# Shaping a nanobody against an HTH cro/C1-type protein

The target was an HTH cro/C1-type domain-containing protein from Bacillota: MEIDYKAIGQRIKIARIKKGITQEAIADIIDITPSHMSNVETGKTKVSLPTLIQIANALAVSVDVLLCDNVTSSKVIFENEAKEIFDDCDDYEIRTLVDLMKSAKEIMRKDRDRRNQFRN

The starting binder was a nanobody (VHH): QVQLQESGGGLVQAGGSLRLSCAASGSISSPDYMGWYRQAPGKQRELVAAITSSGILLYANSVKGRFTISRDNAANTVYLQMNSLKPEDTAVYYCNVAYIPRGIFGDDYWGQGTQVTVSS

Co-folded model of the target and the binder:
């Protein structure tokens, strides 16, 4: 089984930036070097399970968030993202966004070249 | 809508003690993570201490052995007991609570900050 450590590293970076802390700060908490933390975030290092758990705890995220690109439950994650987008929308905004999503879905299934045939 | 009430900051002489508290209200469930960050003027924000709902404890190395984090799950309140305070502990301390749904975006809430000043 091949694990996409680059995807894991990207999700770690996103969570860290949302907390507003540096790689040095999180490295201090979990007792690793800043360069090791950088290599984890870029996927140059295959993060160990103990280190991944320490990172998840330090960033206050579930391990599921960090691993989701490597598991079959990715649809659930997108549903949660959509919920966060919709939570502050009024009925008009929701209807408009849903219509746009339906249109984009149809375009992706039909013929992408026809959508981008605007040449010259 | 989650609201955070911070208290316990102030001015203290080096070697003294302070106890910070932060109560979370407006949520149906208990926070998954509760913790304290700090930021001194011109410095980057750093995690000071955090506690998970399962009782896992995190401390910055600079505060280990001097600070103790605890939580009251019934009151959704986190405490930071700060002993043996040093001038370098001077900062604005921010309460942070997190509710971690499945997905890339968790619900993070931040307090307004409380000043801790340690005079020599």
């Amino acid at each position: 089984m091949e694990i996409d450590y680059k995807a894991i590293g990207q999700r770690i970076k996103i969570a860290r930036i949302k907390k507003g802390i540096t790689q040095e700060a999180i490295a201090d908490i979990i007792d690793i070097t800043p360069s090791h933390m950088s290599n984890v975030e870029t996927g140059k290092t295959k993060v160990s399970l103990p280190t991944l758990i320490q990172i998840a705890n330090a960033l206050a995220v579930s391990v599921d968030v960090l691993l989701c690109d490597n598991v079959t439950s990715s649809k659930v994650i997108f549903e949660n993202e959509a919920k966060e987008i919709f939570d502050d929308c009024d009925d008009y905004e929701i209807r408009t966004l849903v219509d746009l999503m339906k249109s984009a879905k149809e375009i992706m299934r039909k013929d992408r070249d026809r959508r981008n045939q605007f040449r010259n | 809508q989650v609201q955070l009430q911070e208290s316990g900051g102030g001015l203290v002489q080096a070697g003294g003690s302070l106890r910070l508290s932060c109560a979370a209200s407006g949520s149906i469930s208990s926070p998954d993570y509760m913790g304290w960050y700090r930021q001194a003027p011109g410095k980057q924000r750093e995690l000071v201490a955090a506690i998970t709902s399962s009782g896992i404890l995190l401390y910055a190395n600079s505060v280990k052995g001097r600070f103790t984090i605890s939580r009251d799950n019934a009151a959704n309140t986190v405490y930071l007991q700060m002993n043996s305070l040093k001038p370098e502990d001077t900062a604005v301390y921010y309460c942070n609570v997190a509710y971690i749904p499945r997905g890339i975006f968790g619900d993070d809430y931040w307090g307004q900050g409380t000043q801790v000043t340690v005079s020599s």

The target site was mostly helical, mixing nonpolar residues such as Ala15, Val61 and Val65 with charged ones such as Lys18, Lys19, Asp64 and Glu81. Numbering is sequential along each chain and follows no antibody scheme. All structures and binding outcomes here were predicted by computer, not measured.

Each mutant was built on the best design so far, and every change was in the binder's three variable loops, CDR1 to CDR3.

## The three binding loops

The starting design had no reliably placed complex, so what its residues touched was unknown. The first mutant, Y33R+G103A, put a positive charge in CDR1 and added a methyl group in CDR3. It ranked worse than the start. Its placement was also uncertain, leaving no contacts to explain why.

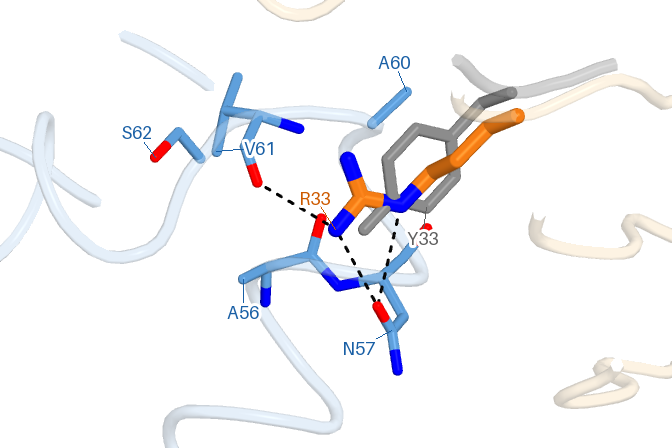
Y33R is shown with the old side chain in gray, the new one in orange, and target residues including Asn57, Ala60 and Ser62 in blue. The close-ups each come from a single predicted structure, whose polar contacts are dashed; a bond that most other predictions lack is treated as absent in the text.

Y59L+N96T exchanged a CDR2 aromatic ring for leucine and a CDR3 amide for threonine. The pair was predicted to be damaging, and no dependable binding mode emerged.

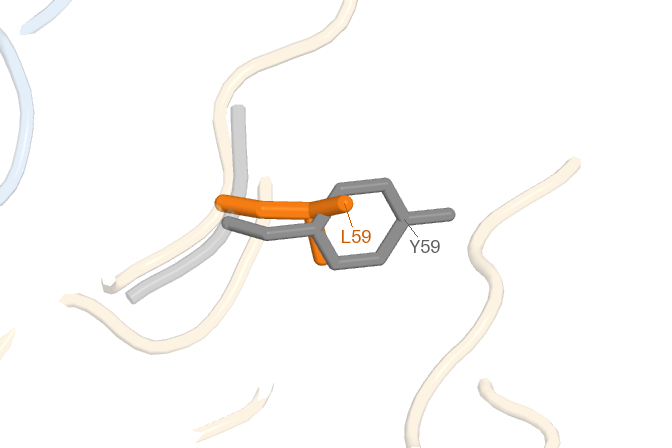
Y59L is shown with no target residue near enough to draw.

I56K+A98M brought a charge to CDR2 and a longer nonpolar side chain to CDR3. This mutant also ranked below the start, with its position on the target unresolved.

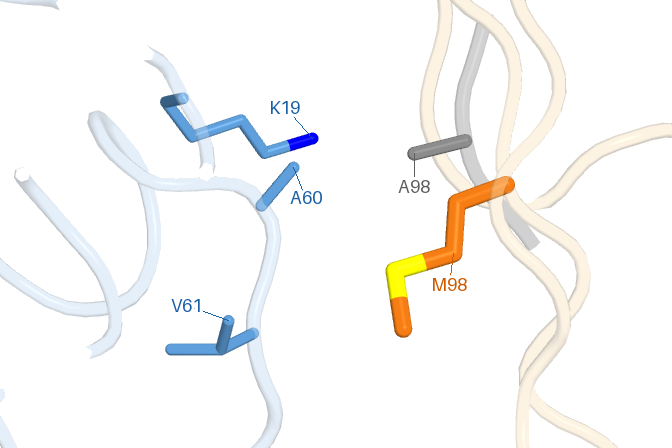
A98M is shown beside target Lys19, Ala60 and Val61.

Within CDR3, I100F+G103P introduced an aromatic ring and replaced flexible glycine with rigid proline. These changes were predicted to destabilize the complex. Proline restricts a loop's shapes, but the structure was too uncertain to establish a cause.

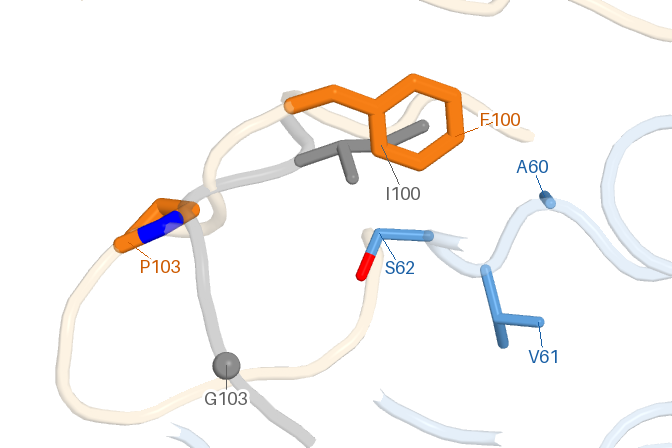
I100F+G103P is shown near target Ala60, Val61 and Ser62, with the old binder laid onto the new pose.

G106N+D108Y gave another CDR3 glycine a side chain and traded an acid for tyrosine. It ranked worse, again without trustworthy contacts, so the start remained the best design so far.

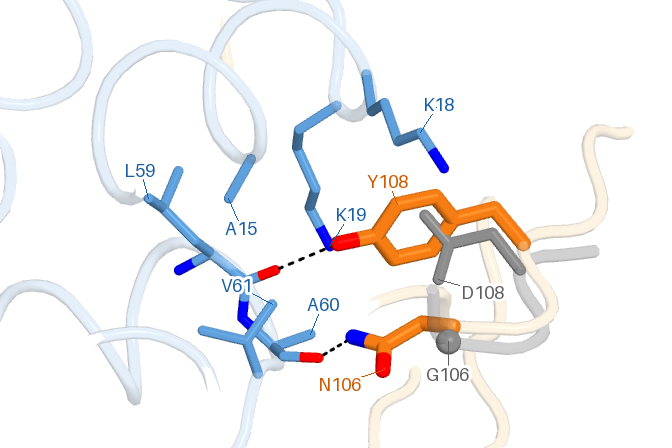
G106N+D108Y is shown with target residues including Ala15, Lys18 and Lys19.

## The tip of CDR3

R102Y+G103F+F105D rewrote the loop tip, whose original contacts were unknown. The combination was predicted to be advantageous and was carried forward. Binder Phe103 rested against target Glu79, while Tyr102 and Asp105 of the binder found no lasting partner. The new ring may have offered a foothold, although its contribution could not be separated from the other changes.

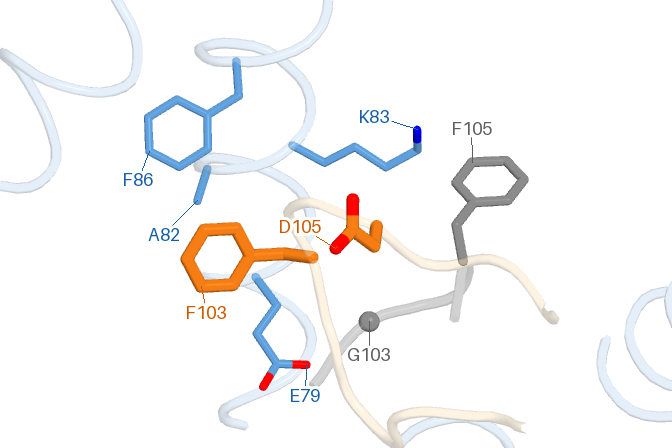
G103F+F105D is shown near target Glu79, Ala82, Lys83 and Phe86, with the old binder superimposed on the new pose.

Y102Q+D105M replaced the two residues that lacked steady partners. This mutant ranked far better and became the best design so far. Binder Gln102 hydrogen-bonded to target Asp64, and binder Met105 settled among target Ala15, Lys18, Val61 and Val65. Elsewhere in the loop, the backbones of Pro101 and Phe103 gained hydrogen bonds to target Ser62, and Ile104 met target Glu81.

Methionine plausibly suited this patch because its flexible, nonpolar chain can fit between valines and the hydrocarbon stem of a lysine, where aspartate would be costly to bury. Glutamine, meanwhile, can donate a hydrogen bond to an acid. Either change, or both, could have driven the gain.

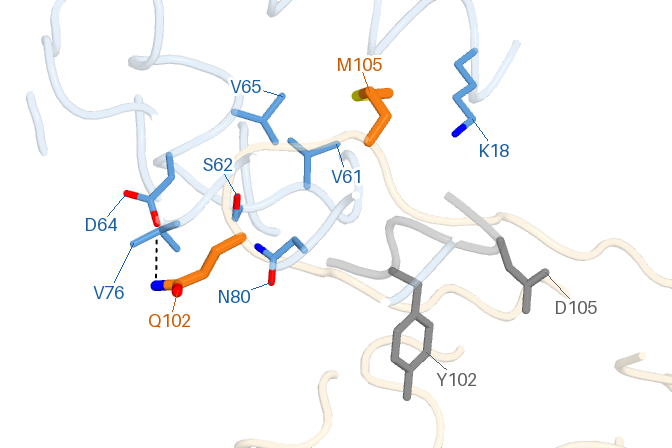
Y102Q+D105M is shown near target Lys18, Val61, Asp64 and Val65, with the old binder laid onto the new pose.

## CDR1 and CDR3 around target Ala60

Y33R+F103P+M105D altered three contacting residues. Binder Tyr33 had lain against target Ala60 and hydrogen-bonded to the backbone of target Ala58. Binder Phe103 had touched target Asp64, Val76 and Ile77 besides making its backbone bond, and Met105 had occupied the nonpolar patch. The mutant was predicted to be severely damaging and could no longer be placed reliably. Proline lacks a backbone NH and aspartate is poorly suited to nonpolar surroundings, so several causes were plausible.

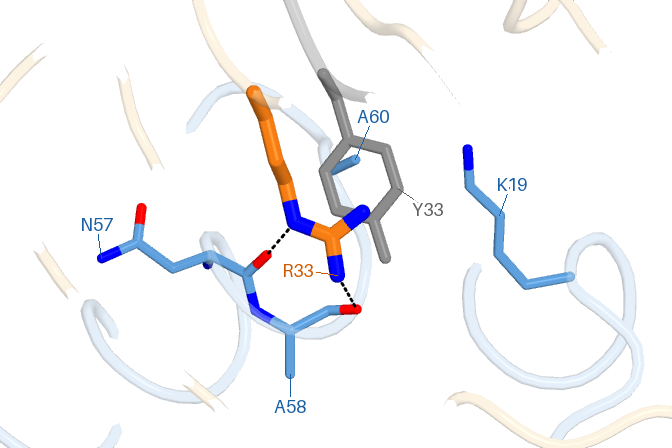
Y33R is shown with target Lys19, Asn57, Ala58 and Ala60.

In N96R+I100N, the old asparagine had hydrogen-bonded to target Lys19, and the isoleucine had covered target Ala60, Val61 and Ser62. The pair ranked far worse, with no convincing binding mode. Arginine may have been repelled by the lysine, while asparagine would be a poor substitute for isoleucine's nonpolar surface.

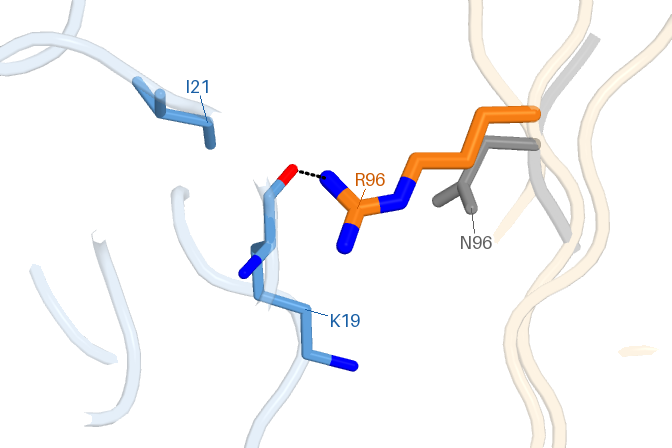
N96R is shown next to target Lys19 and Ile21.

Y33R+A98L replaced the tyrosine lying on target Ala60 and enlarged an alanine that only grazed target Lys19 and Ala60. A large destabilization was predicted, and the binder's placement became uncertain. Leucine may have lacked room, though losing the tyrosine could also have been responsible.

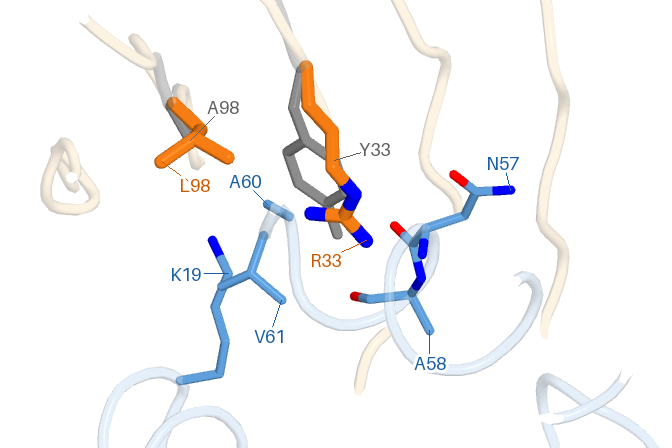
Y33R+A98L is shown on the earlier design's pose, near target Lys19, Ala58 and Ala60.

I100Y+M105Y put tyrosines where binder Ile100 had covered target Ala60 to Ser62 and binder Met105 had met target Ala15, Lys18, Val61 and Val65. The result ranked far worse and gave no reliable contacts. Broad, rigid rings perhaps could not fit where the aliphatic chains had.

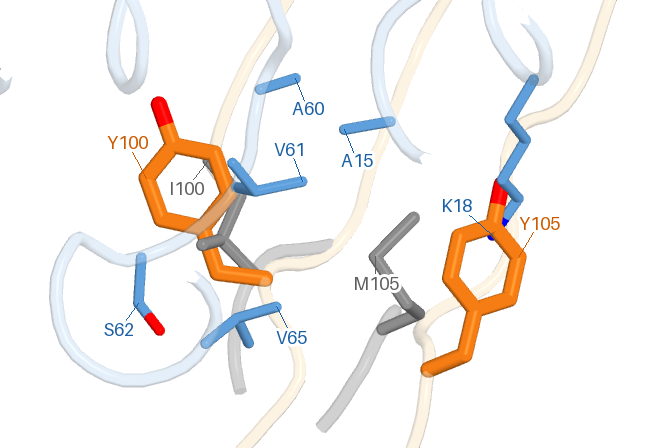
I100Y+M105Y is shown on the earlier design's pose, with target residues including Ala15, Val61 and Val65.

F103W+M105W enlarged both the ring beside target Val76 and Ile77 and the residue in the nonpolar patch. It was predicted to be highly damaging, and no clear arrangement survived. Both side chains remained hydrophobic, which suggests that size and shape mattered too. The design carrying Gln102 and Met105 stayed in place.

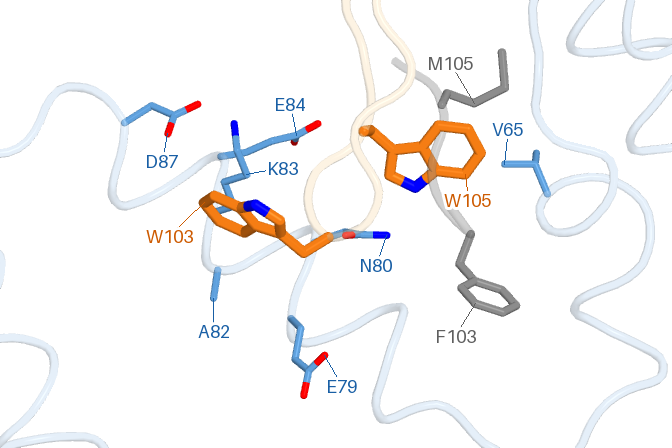
F103W+M105W is overlaid on the earlier design's pose, near target residues including Val65, Asn80 and Glu84.

## CDR3 and the target helix around Glu81

P101R+I104Y changed a proline whose backbone bonded to target Ser62 and an isoleucine that touched target Asn80, Glu81 and Glu84. The pair was predicted to stabilize the complex, giving a new best design so far. Binder Arg101 kept the backbone bond, and binder Tyr104 lay along target Glu81, Glu84 and Ile85.

Neighboring binder residues adjusted. Gln102 gained a backbone bond to target Ser62 as Phe103 lost its own, and Met105 reached target Ile14. Phe103 also left target Asp64, and Leu58 left target Asn57. Tyrosine's broad face may have covered the helix better, or removing proline may have let the loop settle differently.

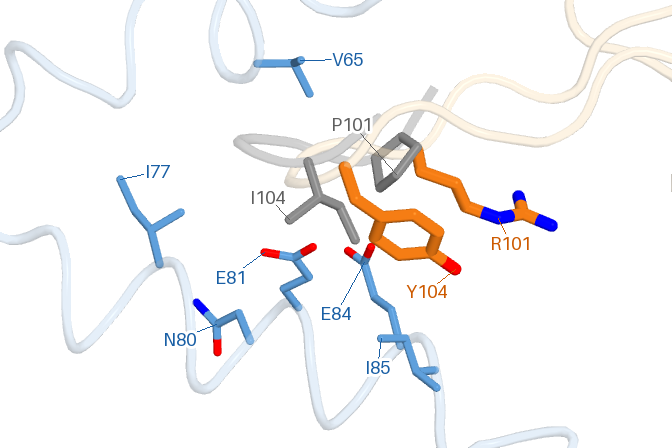
P101R+I104Y is shown with target residues including Asn80, Glu81, Glu84 and Ile85.

## The loops around target Lys18 and Ala58

Y33L+Y104S+G106A removed two binder rings: Tyr33, which contacted target Lys19, Ala58 and Ala60, and Tyr104, which lay on the Glu81 helix. It also added a methyl group to Gly106, whose backbone bonded to target Lys18. The mutant ranked far worse.

Binder Leu33 retained only target Ala60, and Ser104 merely brushed target Val65. Binder Ala106 kept the backbone bond and touched target Ala60. Binder Met105 gained contact with target Lys18, but Gln102 and Phe103 lost packing against target Asp64 and Asn80, respectively. The missing aromatic surfaces and tyrosine hydrogen bond seem the likeliest explanation.

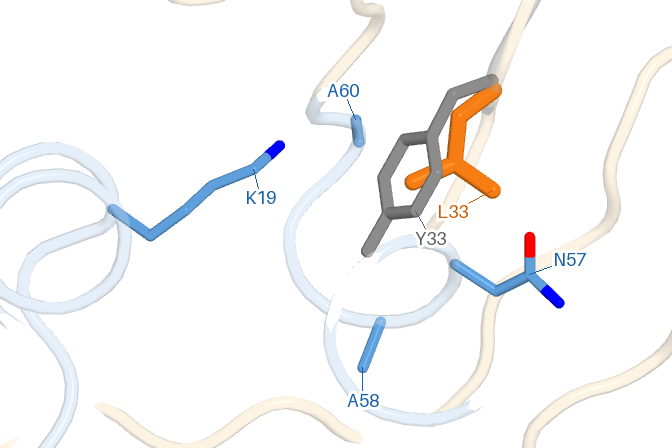
Y33L is shown near target Lys19, Ala58 and Ala60, with the old binder laid onto the new pose.

I56V+G106R shortened a CDR2 residue that scarcely reached target Asn57 and replaced the glycine bonded to target Lys18. It was predicted to destabilize the complex greatly, and the binder had no dependable position. A bulky positive side chain near that lysine could have caused crowding or repulsion, although the valine's effect was not isolated.

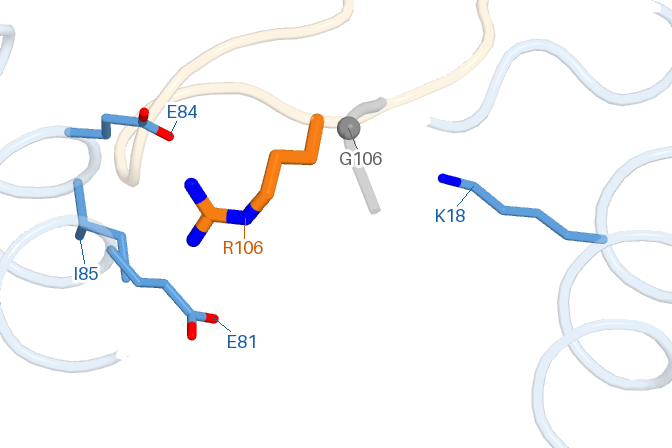
G106R is shown on the earlier design's pose, with target Lys18, Glu81, Glu84 and Ile85.

Q102R+M105K+G106D placed charges at three binder positions. Gln102 had bonded to target Ser62 and Asp64, Met105 had nestled against target Ile14, Ala15 and Val65, and Gly106 had bonded to target Lys18. The combination ranked far worse. Binder Arg102 formed a salt bridge with target Asp64, but Lys105 and Asp106 made no persistent contacts, and Arg101 lost its backbone bond to target Ser62. The ion pair apparently could not repay the lost packing and backbone bonding.

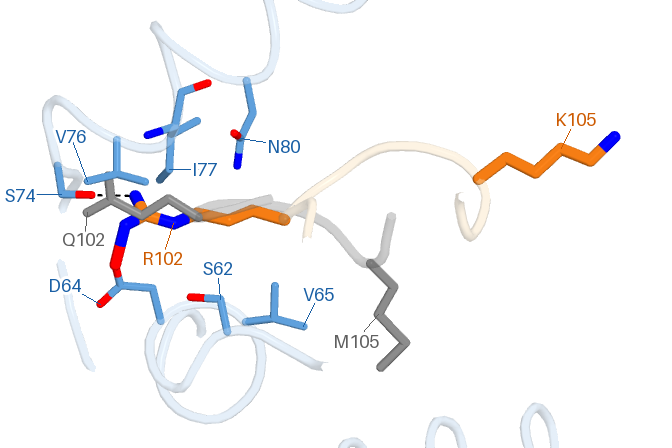
Q102R+M105K is shown near target Ser62, Asp64 and Val65, with the old binder superimposed on the new pose.

Y33R+M105D replaced the tyrosine beside target Lys19, Ala58 and Ala60 and the methionine against target Ile14, Ala15 and Val65. Heavy damage to the complex was predicted. Binder Arg33 still touched target Ala60 and bonded to the backbones of target Asn57 and Ala58, while binder Asp105 formed a salt bridge with target Lys18. However, binder Asn96 and Arg101 lost their bonds to target Lys19 and Ser62, and binder Gln44 left target Thr22. New polar contacts again seemed a poor exchange for nonpolar burial.

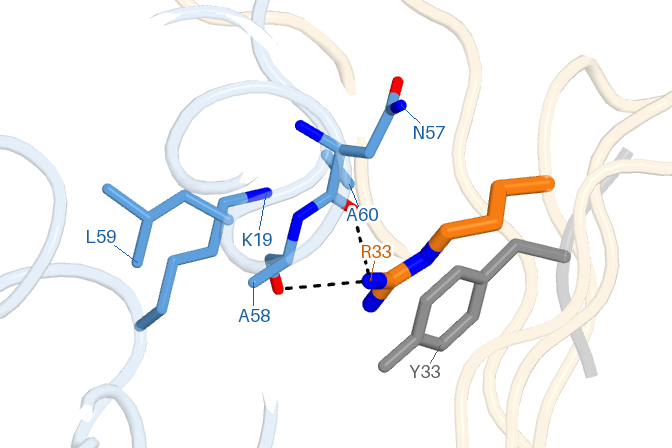
Y33R is shown with target Lys19 and the stretch from Asn57 to Ala60.

## The whole interface

The best design overall carried P101R+R102Q+G103F+I104Y+F105M relative to the start. It ranked far better than the start, and its interface was predicted with confidence.

Its sequence was: QVQLQESGGGLVQAGGSLRLSCAASGSISSPDYMGWYRQAPGKQRELVAAITSSGILLYANSVKGRFTISRDNAANTVYLQMNSLKPEDTAVYYCNVAYIRQFYMGDDYWGQGTQVTVSS

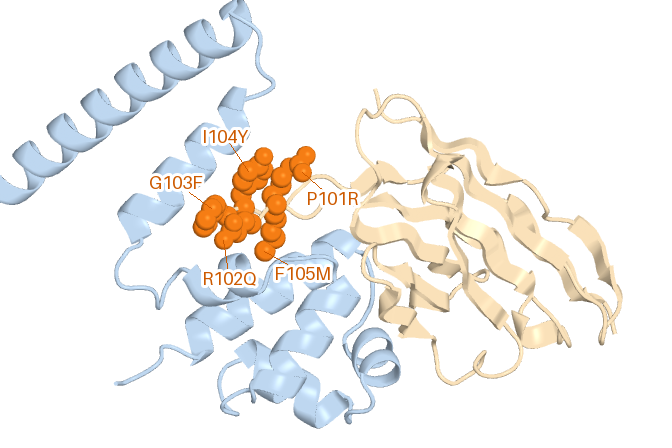
The final complex is shown with the target in pale blue, the binder in pale orange, and side chains that differ from the start as orange spheres.

Because every mutant combined changes, preferences at single positions remain inferences. The predictions favored a CDR3 with aliphatic Ile100 over target Ala60 to Ser62, a neutral hydrogen-bond donor at 102 for target Asp64, aromatic rings at 103 and 104 along the target's Glu81 helix, and flexible, nonpolar Met105 against target Ile14, Ala15 and Val65. Backbone bonds tied binder positions 101 and 102 to target Ser62, and Gly106 to target Lys18.

They also favored keeping binder Tyr33, Asn96 and the salt-bridging Asp108 around target Lys19. The unchanged framework extended the interface, with binder Asn61 bonding to target Asp28 and Asp31, binder Lys64 pairing with target Asp31, and binder Trp110 resting on target Lys19.

Once this interface had formed, the predictions disfavored mutants with charges or large rings at binder position 105, bulk or charge at 106, proline at 103, or replacements for Tyr33 and Ile100. New salt bridges did not rescue mutants that gave up the nonpolar patch.